Antibody variants against Spiroplasma glycine cleavage system protein H

The target, glycine cleavage system protein H from Spiroplasma: MKKNANCLIIEKRDNIYIISPTPKLQDDMGMACYVKYNTENNIVNKNDLVLTVEASKAILHARTPLAGKVVEYNQKAIENPTLFNSKKSKDNWILKLTDVVEKDFLELEDN

The starting antibody Fv: VH: QITLKESGPTLVKPTQTLTLTCTVSGFSLTEYIIHWIRQPPGKALEWLGVIFPDDDTNYNAAFMSRLTITKDNSKNQVVLTMNNMDPVDTATYYCARKEKHTLVFDYWGQGTLVTVSS VL: DIQMTQSPSSLSASVGDRVTITCKASQDIDFFLAWYQQKPGKAPKLLIYDASNRYTGVPDRFSGSGYGTDFTFTISSLQPEDIATYFCQQTYSRPLTFGQGTKLEIK

Computed backbone of the complex, before any changes:
Amino acid sequence: MKKNANCLIIEKRDNIYIISPTPKLQDDMGMACYVKYNTENNIVNKNDLVLTVEASKAILHARTPLAGKVVEYNQKAIENPTLFNSKKSKDNWILKLTDVVEKDFLELEDN
Amino acid sequence: QITLKESGPTLVKPTQTLTLTCTVSGFSLTEYIIHWIRQPPGKALEWLGVIFPDDDTNYNAAFMSRLTITKDNSKNQVVLTMNNMDPVDTATYYCARKEKHTLVFDYWGQGTLVTVSS
Amino acid sequence: DIQMTQSPSSLSASVGDRVTITCKASQDIDFFLAWYQQKPGKAPKLLIYDASNRYTGVPDRFSGSGYGTDFTFTISSLQPEDIATYFCQQTYSRPLTFGQGTKLEIK
Repeated sequence: MKKNANCLIIEKRDNIYIISPTPKLQDDMGMACYVKYNTENNIVNKNDLVLTVEASKAILHARTPLAGKVVEYNQKAIENPTLFNSKKSKDNWILKLTDVVEKDFLELEDN
Repeated sequence: QITLKESGPTLVKPTQTLTLTCTVSGFSLTEYIIHWIRQPPGKALEWLGVIFPDDDTNYNAAFMSRLTITKDNSKNQVVLTMNNMDPVDTATYYCARKEKHTLVFDYWGQGTLVTVSS
Repeated sequence: DIQMTQSPSSLSASVGDRVTITCKASQDIDFFLAWYQQKPGKAPKLLIYDASNRYTGVPDRFSGSGYGTDFTFTISSLQPEDIATYFCQQTYSRPLTFGQGTKLEIK
């Protein structure tokens, strides 16, 4: 159900793979101030840069651990970057993918 | 008109504390992030630190033991304080505004040369 | 810390020449690189961000390219007003770091 990779949590719900920050990543970056989604296409490859966050402790570069088709970005976080500091999964999610090769997901480390 | 201007002493003795003020105009310190950057004569620019709209700061580890950045939003002022100055700290000091949607600086002050010597 | 190595340190060219300046990062910084122009006694001026994007109001003769560790800045046809020092900056991680600059002169 949940996996860890690239300092991110990946949760499979039906055919949708939801990518979010780990609690450690949230602590390491500090308070988010600006966010930028770094893909122009809805197709991503493994380790593509998908999000950059300017935060108080660091500049965060998030890379997808899985290839797939982007079905949704958390657009609310662009106007309210502190959503990425929330501990609620409904707030802090980064990206939703489809067309993920399930074998690649299953090979990730268990949460 | 967007402007930033550094002011403060141009000559400081070794061990003294430097205080520089960046006065901004044409934008709000509640909306924009300000950085301090210096350039020693004939050398590359060095990033010193940043202050965020909510007053959080982040400093270059090489300077963080002696560096404080504060601001007063109502006075449009960002203040750099650097303790225990040494001749190697001789440089032109700049304040710069981060561009809103990128990690680059769209507006810089003119800079102020600070000389540290006995 | 990410070191930025810029070359050449100085350059002399004629009006109308194509000028090329390079910047190398000590590690992969994707496209997170900016180019600035600084004239003597003046504030730096942003020309290029994210490796290849011209900032608002920057003339078309200025361009940038690169990804990863190797970056190039080009002036396609040098003008007299382009006399300045040019420097790169990585924006990938803190501390933000800069190339030492290239002093450009007209011969």

Antibody residues carry the prefix H: (heavy chain) or L: (light chain), and residues without a prefix belong to the target. Numbering is sequential along each chain and follows no antibody scheme.

The site consists mainly of β-strands and adjoining loops. In the starting design, target Glu54 forms salt bridges with H:Lys98 and L:Arg94, while Lys36 pairs with L:Asp50 and Arg63 with L:Asp30. H:Phe52 lies against Cys33, Glu54 and Ser56, H:Leu103 against Glu54 and Ile59, and both L:Phe32 and L:Tyr92 against His61.

Each mutant is built on, and compared with, the best design so far, called the template. All structures and effects on binding are computed from a model's assessment of the interface, not measured.

1. H:Asp56Glu/H:Lys100Ala/L:Tyr92Ser is predicted to be harmful. In CDR-L3, L:Ser92 keeps the backbone hydrogen bond to His61 but has no ring to lay against it. H:Glu56 still meets Ser56, and H:100 stays at the fringe of Tyr34. Lost packing on His61 is the likeliest cause, although the changes are not tested separately.

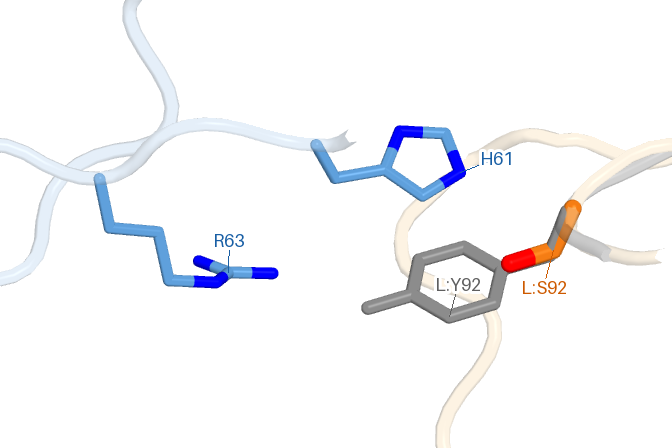
L:Tyr92Ser beside His61 and Arg63, with the old side chain gray, the new one orange and target residues blue. Throughout, dashed lines are the polar contacts of just the one model drawn; the text goes by what most predictions agree on, which may be fewer bonds.

2. L:Asp50Gly/L:Tyr92Trp gives a large predicted loss. The mutant cannot be placed reliably on the target, so its contacts are unknown. Glycine removes the carboxylate that pairs with Lys36, and tryptophan may be too bulky beside His61; either could contribute.

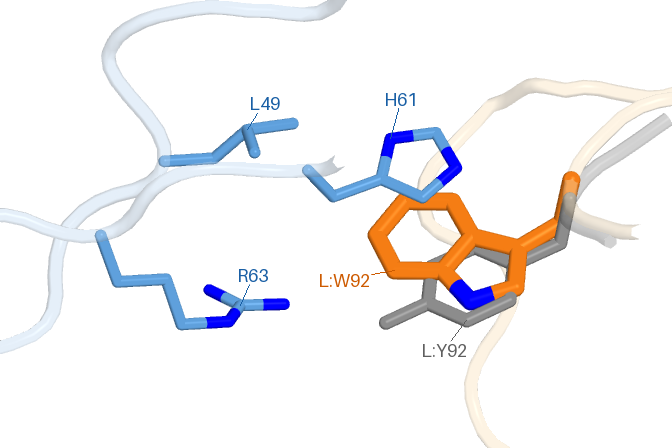
L:Tyr92Trp with target Leu49, His61 and Arg63.

3. With H:Ile33Val/L:Asp50Trp, predicted binding is much weaker, and again no dependable complex emerges. H:Ile33 only grazes Cys33 and Glu54 in the template, so shortening it seems the milder change. Suspicion falls more on the large indole that replaces the charged partner of Lys36.

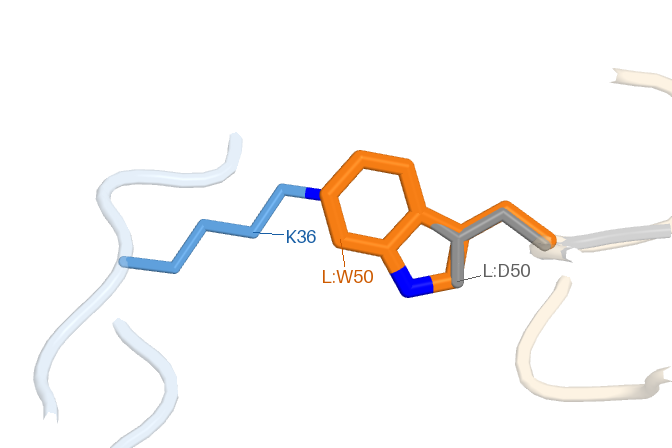
L:Asp50Trp overlaid on the template's pose, near target Lys36.

4. L:Phe32Gln/L:Asp50Trp is predicted to be very harmful. In the template, L:Phe32 of CDR-L1 covers Leu49, Thr52 and His61, a surface that a flexible, polar glutamine probably suits less well. The acid facing Lys36 is also gone. The mutant's binding mode is uncertain, and the blame cannot be divided.

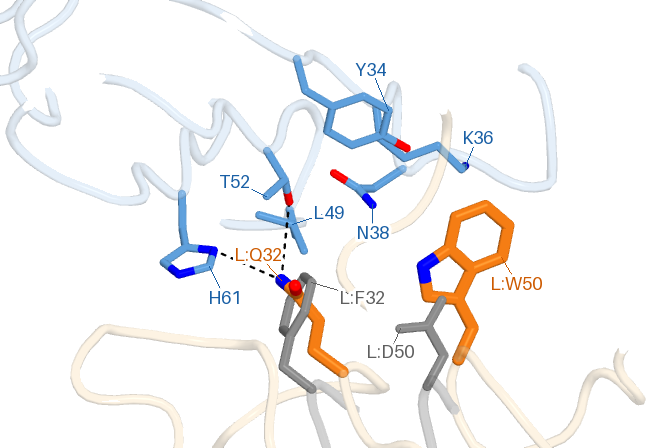
L:Phe32Gln/L:Asp50Trp with target Tyr34, Lys36, Asn38, Leu49, Thr52 and His61.

5. H:Asp56Leu/H:Leu103Phe/L:Arg94Thr brings a large predicted loss. L:Arg94 pairs with Glu54, hydrogen bonds to the backbone of Ala55 and Ser56, and rests on Ile59; the short threonine merely brushes Lys57 and Ala58. H:Phe103 also gives up Ile59, while H:Leu56 adds a contact with Met31. Removing the arginine plausibly does most of the damage.

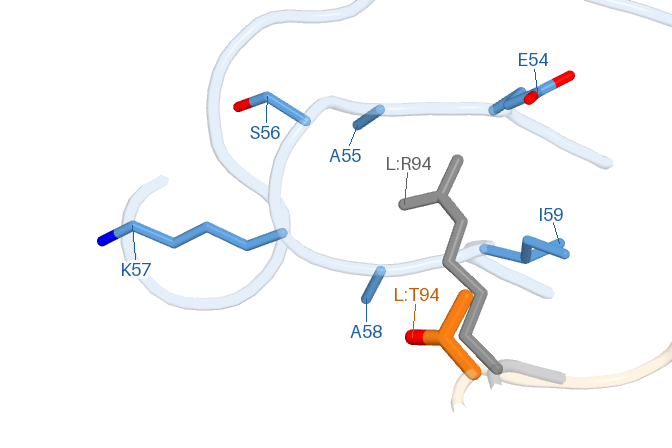
L:Arg94Thr beside the target segment from Glu54 to Ile59.

6. L:Asp50Asn/L:Arg94Tyr is predicted to be harmless, with no gain, so the template stays. Both positions lose their salt bridges, but L:Tyr94 lies along Lys57, Ala58 and Ile59, and H:His101 now meets Tyr34. Broad packing may compensate for the missing polar bonds. Neither salt bridge appears indispensable.

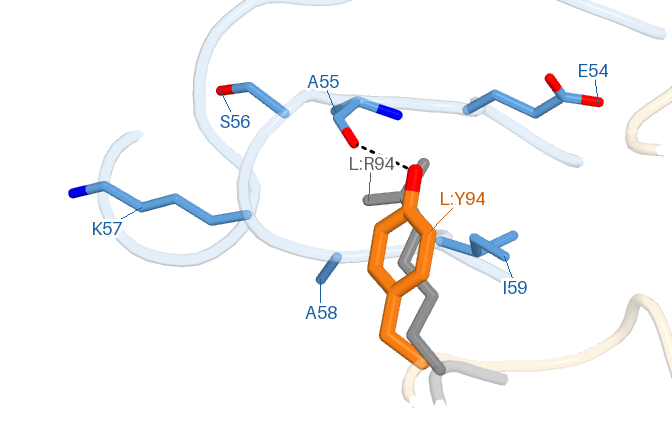
L:Arg94Tyr with target residues Glu54 through Ile59.

7. H:Asp54Asn/H:Glu99Asp is predicted to be helpful and becomes the template. In CDR-H2, H:Asn54 settles against Met31, which the aspartate hardly reaches; a neutral amide may be easier to place beside a nonpolar side chain. H:99 makes no lasting target contact with either acid, but nearby H:Leu103 gains packing on Tyr34, so an indirect effect on CDR-H3 is also possible.

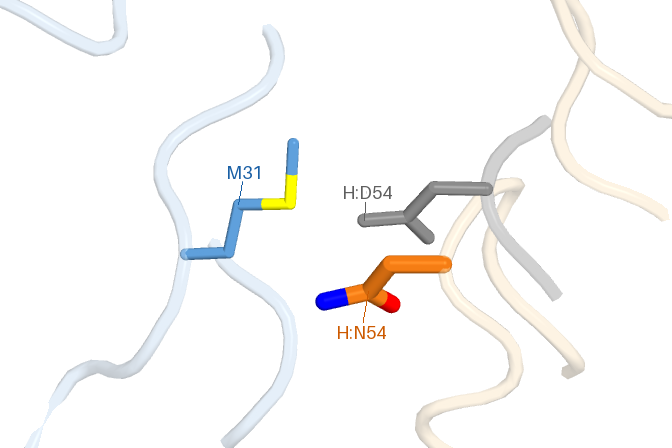
H:Asp54Asn next to target Met31.

8. H:Phe52His/H:Lys100Ile gives a predicted gain, and both changes are carried forward. H:His52 keeps Ala55 and Ser56 and exchanges Cys33 for Glu54, a reasonable neighbor for a polar ring. H:Ile100 presses on Tyr34, which the lysine only skims. H:Ile33 gains packing on Tyr34 and Glu54 and a backbone hydrogen bond to Tyr34. Together these seem to outweigh the contacts lost by H:Asn54 (Met31), H:His101 (Tyr34) and H:Leu103 (Glu54).

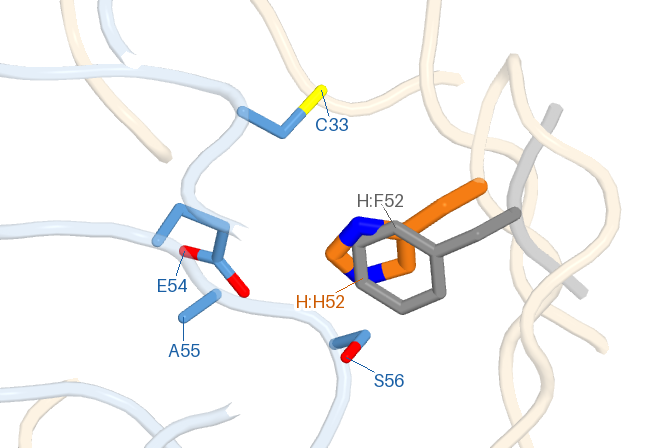
H:Phe52His among target Cys33, Glu54, Ala55 and Ser56.

9. For L:Tyr92Ser/L:Arg94Asn, predicted binding is much weaker. L:Ser92 holds His61 only through the backbone, and L:Asn94 replaces the arginine's whole network with a faint touch on Ile59. H:His52 also loses Glu54 and Ala55. Unlike the tyrosine of mutant 6, asparagine seems too small to offer packing in return.

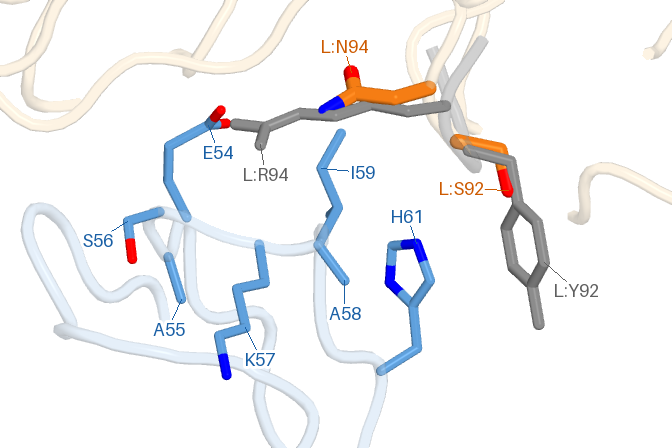
L:Tyr92Ser/L:Arg94Asn with target Glu54 through Ile59 and His61.

10. H:Ile33His/L:Phe31Val/L:Ser93Arg is predicted to be very harmful. H:His33 loses the isoleucine's hold on Tyr34 and scarcely reaches Cys33 or Glu54, while H:His52 and H:Pro53 shed contacts in the same area. L:Val31 falls short of Leu49, where the phenylalanine rests, and L:93 remains marginal to Ile59. Packing thus erodes under both chains, and either loss may matter.

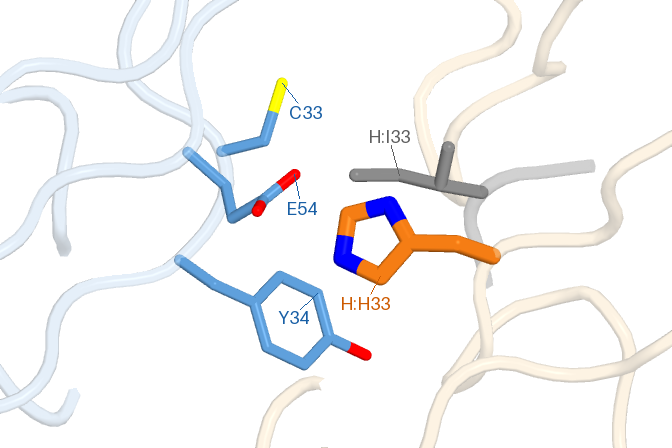
H:Ile33His with target Cys33, Tyr34 and Glu54.

11. H:Tyr32Trp/H:Asn54Trp produces a predicted loss. H:Trp54 spreads over Met31, Ala32, Cys33 and Thr82, far beyond the asparagine's reach, while H:32 stays peripheral to Tyr34. However, H:His52 loses Glu54 and Ala55, and H:Asp56 loses its hydrogen bond to Ser56. The added bulk may win new surface at the expense of the rest of CDR-H2.

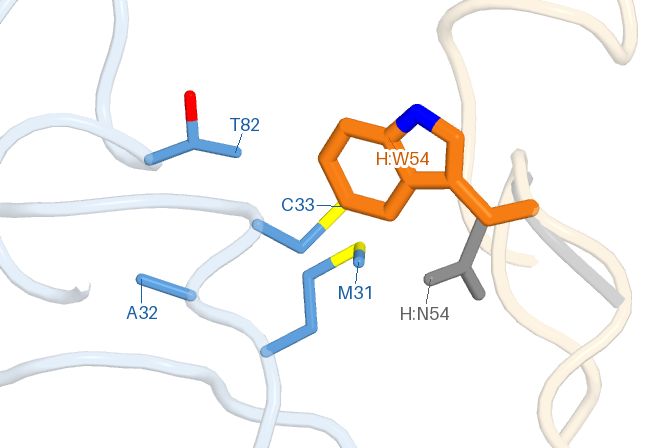
H:Asn54Trp with target Met31, Ala32, Cys33 and Thr82.

12. H:Asp99Ser/L:Tyr92Phe leaves predicted binding about the same, and the template is kept. L:Phe92 preserves both the packing and the backbone hydrogen bond at His61, suggesting that the tyrosine hydroxyl adds little. H:99 has only a glancing contact with Tyr34 in either form.

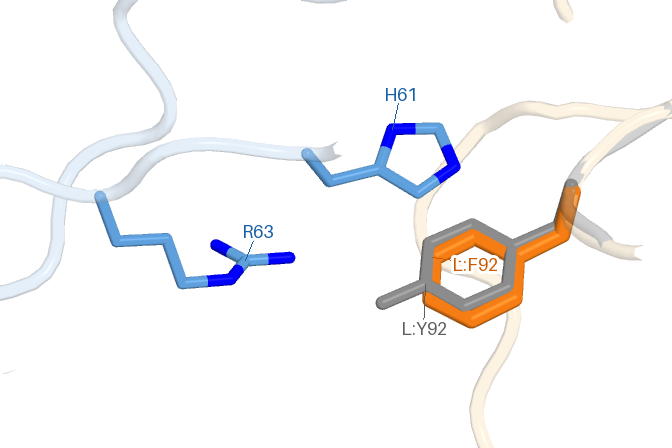
L:Tyr92Phe beside target His61 and Arg63.

13. H:Lys98Tyr/H:Asp99Tyr/H:Ile100Tyr is predicted to be harmful. H:Tyr98 still touches Glu54 but lacks the lysine's salt bridge, as well as its packing and backbone hydrogen bond at Tyr34. H:Tyr99 finds no stable partner, H:Tyr100 stays on Tyr34, and H:Leu103 loses Lys36 and Thr52. A run of aromatic rings may fit poorly in this part of CDR-H3.

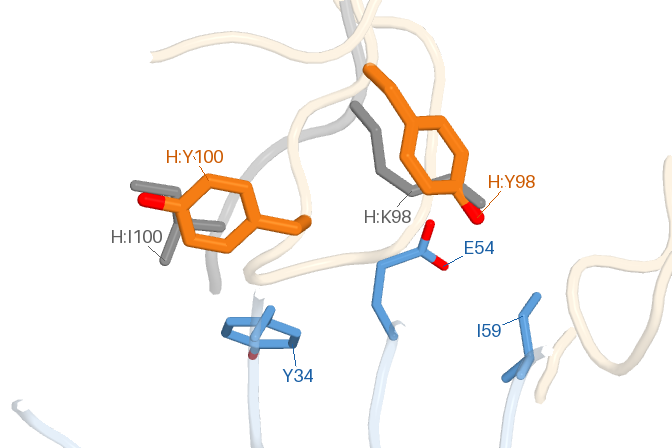
H:Lys98Tyr/H:Ile100Tyr with target Tyr34, Glu54 and Ile59.

14. With H:Lys98Leu/H:Ile100Lys/L:Thr91Asn, predicted binding is stronger, and this mutant becomes the template. H:Leu98 forfeits the salt bridge but keeps the packing on Tyr34 and Glu54 and the backbone hydrogen bond to Tyr34. The restored H:Lys100 lies on Tyr34 as the isoleucine does, and H:His101 gains a backbone hydrogen bond to Lys36. L:91 remains at the edge of Ile59. CDR-H3 may be better seated, but no single change can take the credit.

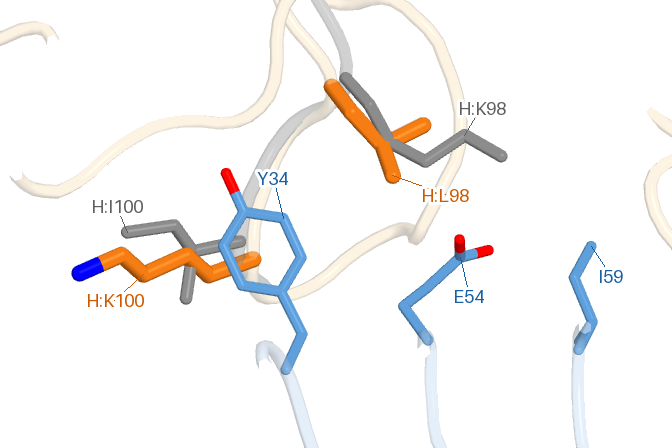
H:Lys98Leu/H:Ile100Lys with target Tyr34, Glu54 and Ile59.

15. H:Lys100Met/H:Leu103Tyr/L:Asn91Val gives a predicted loss. H:Tyr103 hydrogen bonds to the backbone of Tyr34, Val35 and Lys36, where leucine offers only packing, but the backbone bonds from H:Leu98 and H:His101 to that strand disappear. H:Met100 and L:Val91 make much the same contacts as their predecessors. The hydroxyl may be competing with the loop's own backbone for the strand.

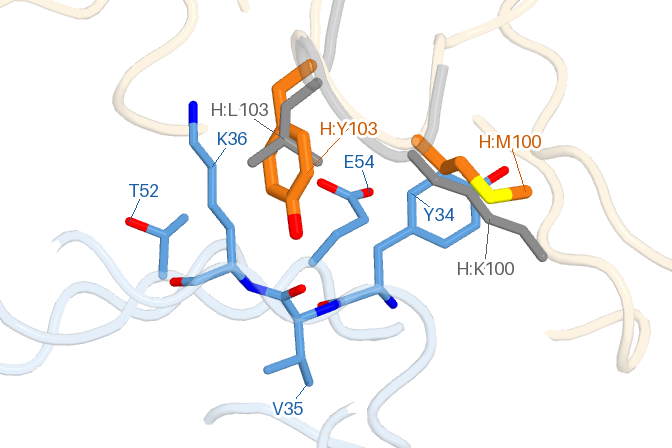
H:Lys100Met/H:Leu103Tyr with target Tyr34, Val35, Lys36, Thr52 and Glu54.

16. H:Tyr32Arg/L:Asp50Glu/L:Tyr92Glu is predicted to be neutral and is not carried forward. L:Glu50 maintains the salt bridge to Lys36, and H:Arg32 stays peripheral. L:Glu92 retains both packing and the backbone bond at His61, so sufficient reach may matter more here than aromaticity. Elsewhere, H:Leu98 loses its bond to Tyr34, perhaps offset by new heavy-chain contacts with Tyr34 and Glu54.

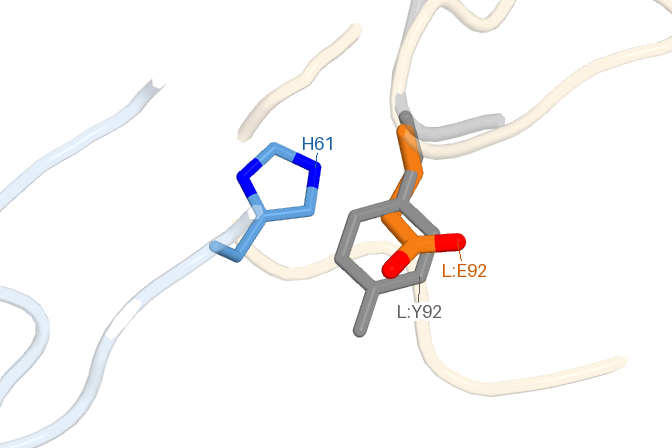
L:Tyr92Glu next to target His61.

17. H:His52Phe/H:Leu103Phe makes little difference to predicted binding, and the template stands. H:Phe52 adds Cys33 to its contacts, and H:Phe103 adds Val35 and Glu54; why this extra packing earns nothing is unclear. Phenylalanine being tolerated at H:103 supports the reading of mutant 5, though the template differs.

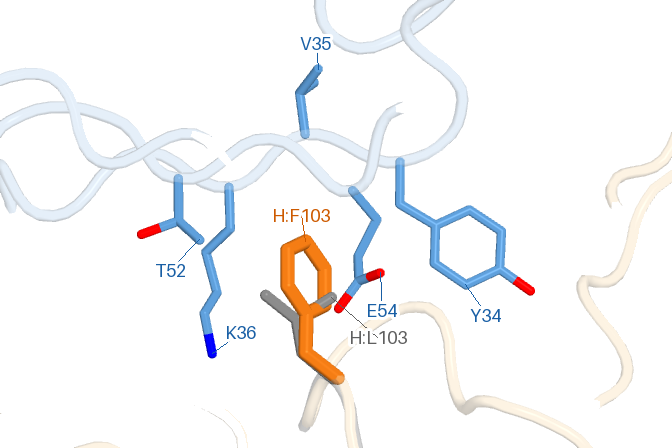
H:Leu103Phe with target Tyr34, Val35, Lys36, Thr52 and Glu54.

18. H:His52Phe/H:Asp56Thr is predicted to be harmless but no better, leaving the template in place. H:Phe52 again reaches Cys33. H:Thr56 loses the aspartate's hydrogen bond and most of its contact with Ser56, and L:Arg94 also loses its bond to that residue. The bonds to Ser56 seem to count for little, unless the phenylalanine compensates.

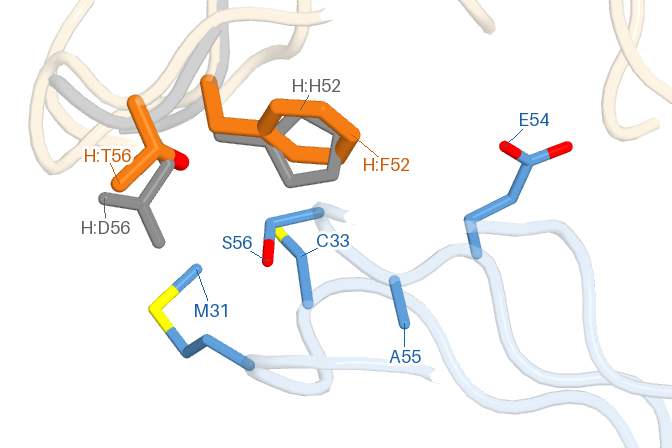
H:His52Phe/H:Asp56Thr with target Met31, Cys33, Glu54, Ala55 and Ser56.

The best design overall is mutant 14: VH: QITLKESGPTLVKPTQTLTLTCTVSGFSLTEYIIHWIRQPPGKALEWLGVIHPNDDTNYNAAFMSRLTITKDNSKNQVVLTMNNMDPVDTATYYCARLDKHTLVFDYWGQGTLVTVSS VL: DIQMTQSPSSLSASVGDRVTITCKASQDIDFFLAWYQQKPGKAPKLLIYDASNRYTGVPDRFSGSGYGTDFTFTISSLQPEDIATYFCQQNYSRPLTFGQGTKLEIK

It differs from the start by H:Phe52His/H:Asp54Asn/H:Lys98Leu/H:Glu99Asp/L:Thr91Asn, with H:100 having returned to lysine. Its predicted binding is much stronger than that of the starting design, and its interface is modelled with confidence.

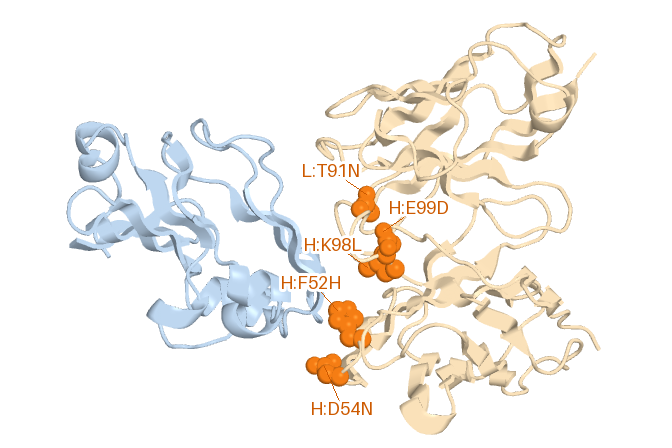
The final complex, with the target pale blue, the antibody pale orange and side chains that differ from the start as orange spheres.

On the heavy-chain side, the predictions favor a close fit along the target strand from Cys33 to Lys36. H:Ile33, H:Leu98, H:Lys100 and H:Leu103 surround Tyr34 with aliphatic surface, while backbone hydrogen bonds tie H:Ile33 and H:Leu98 to Tyr34 and H:His101 to Lys36. Phenylalanine is also tolerated at H:103. Histidine or phenylalanine serves at H:52, over Ala55 and Ser56, and the best design has a small neutral residue at H:54.

On the light-chain side, they favor a large residue at L:94, arginine or tyrosine, that reaches Ala58 and Ile59, and one at L:92 that can lie against His61, such as tyrosine, phenylalanine or glutamate. An acid or asparagine suits L:50, near Lys36. The best design also retains L:Phe31 and L:Phe32 over Leu49, and L:Asp30, which is never varied, opposite Arg63.

The predictions disfavor short side chains at L:92 and L:94, glycine or tryptophan at L:50, and replacement of H:Ile33 or the CDR-L1 phenylalanines. They also disfavor tryptophan at H:54 and tyrosine at H:98 or H:103, where existing hydrogen bonds are lost. Since every mutant combines changes, these preferences are inferences, but across the series added contacts alone do not ensure a predicted gain.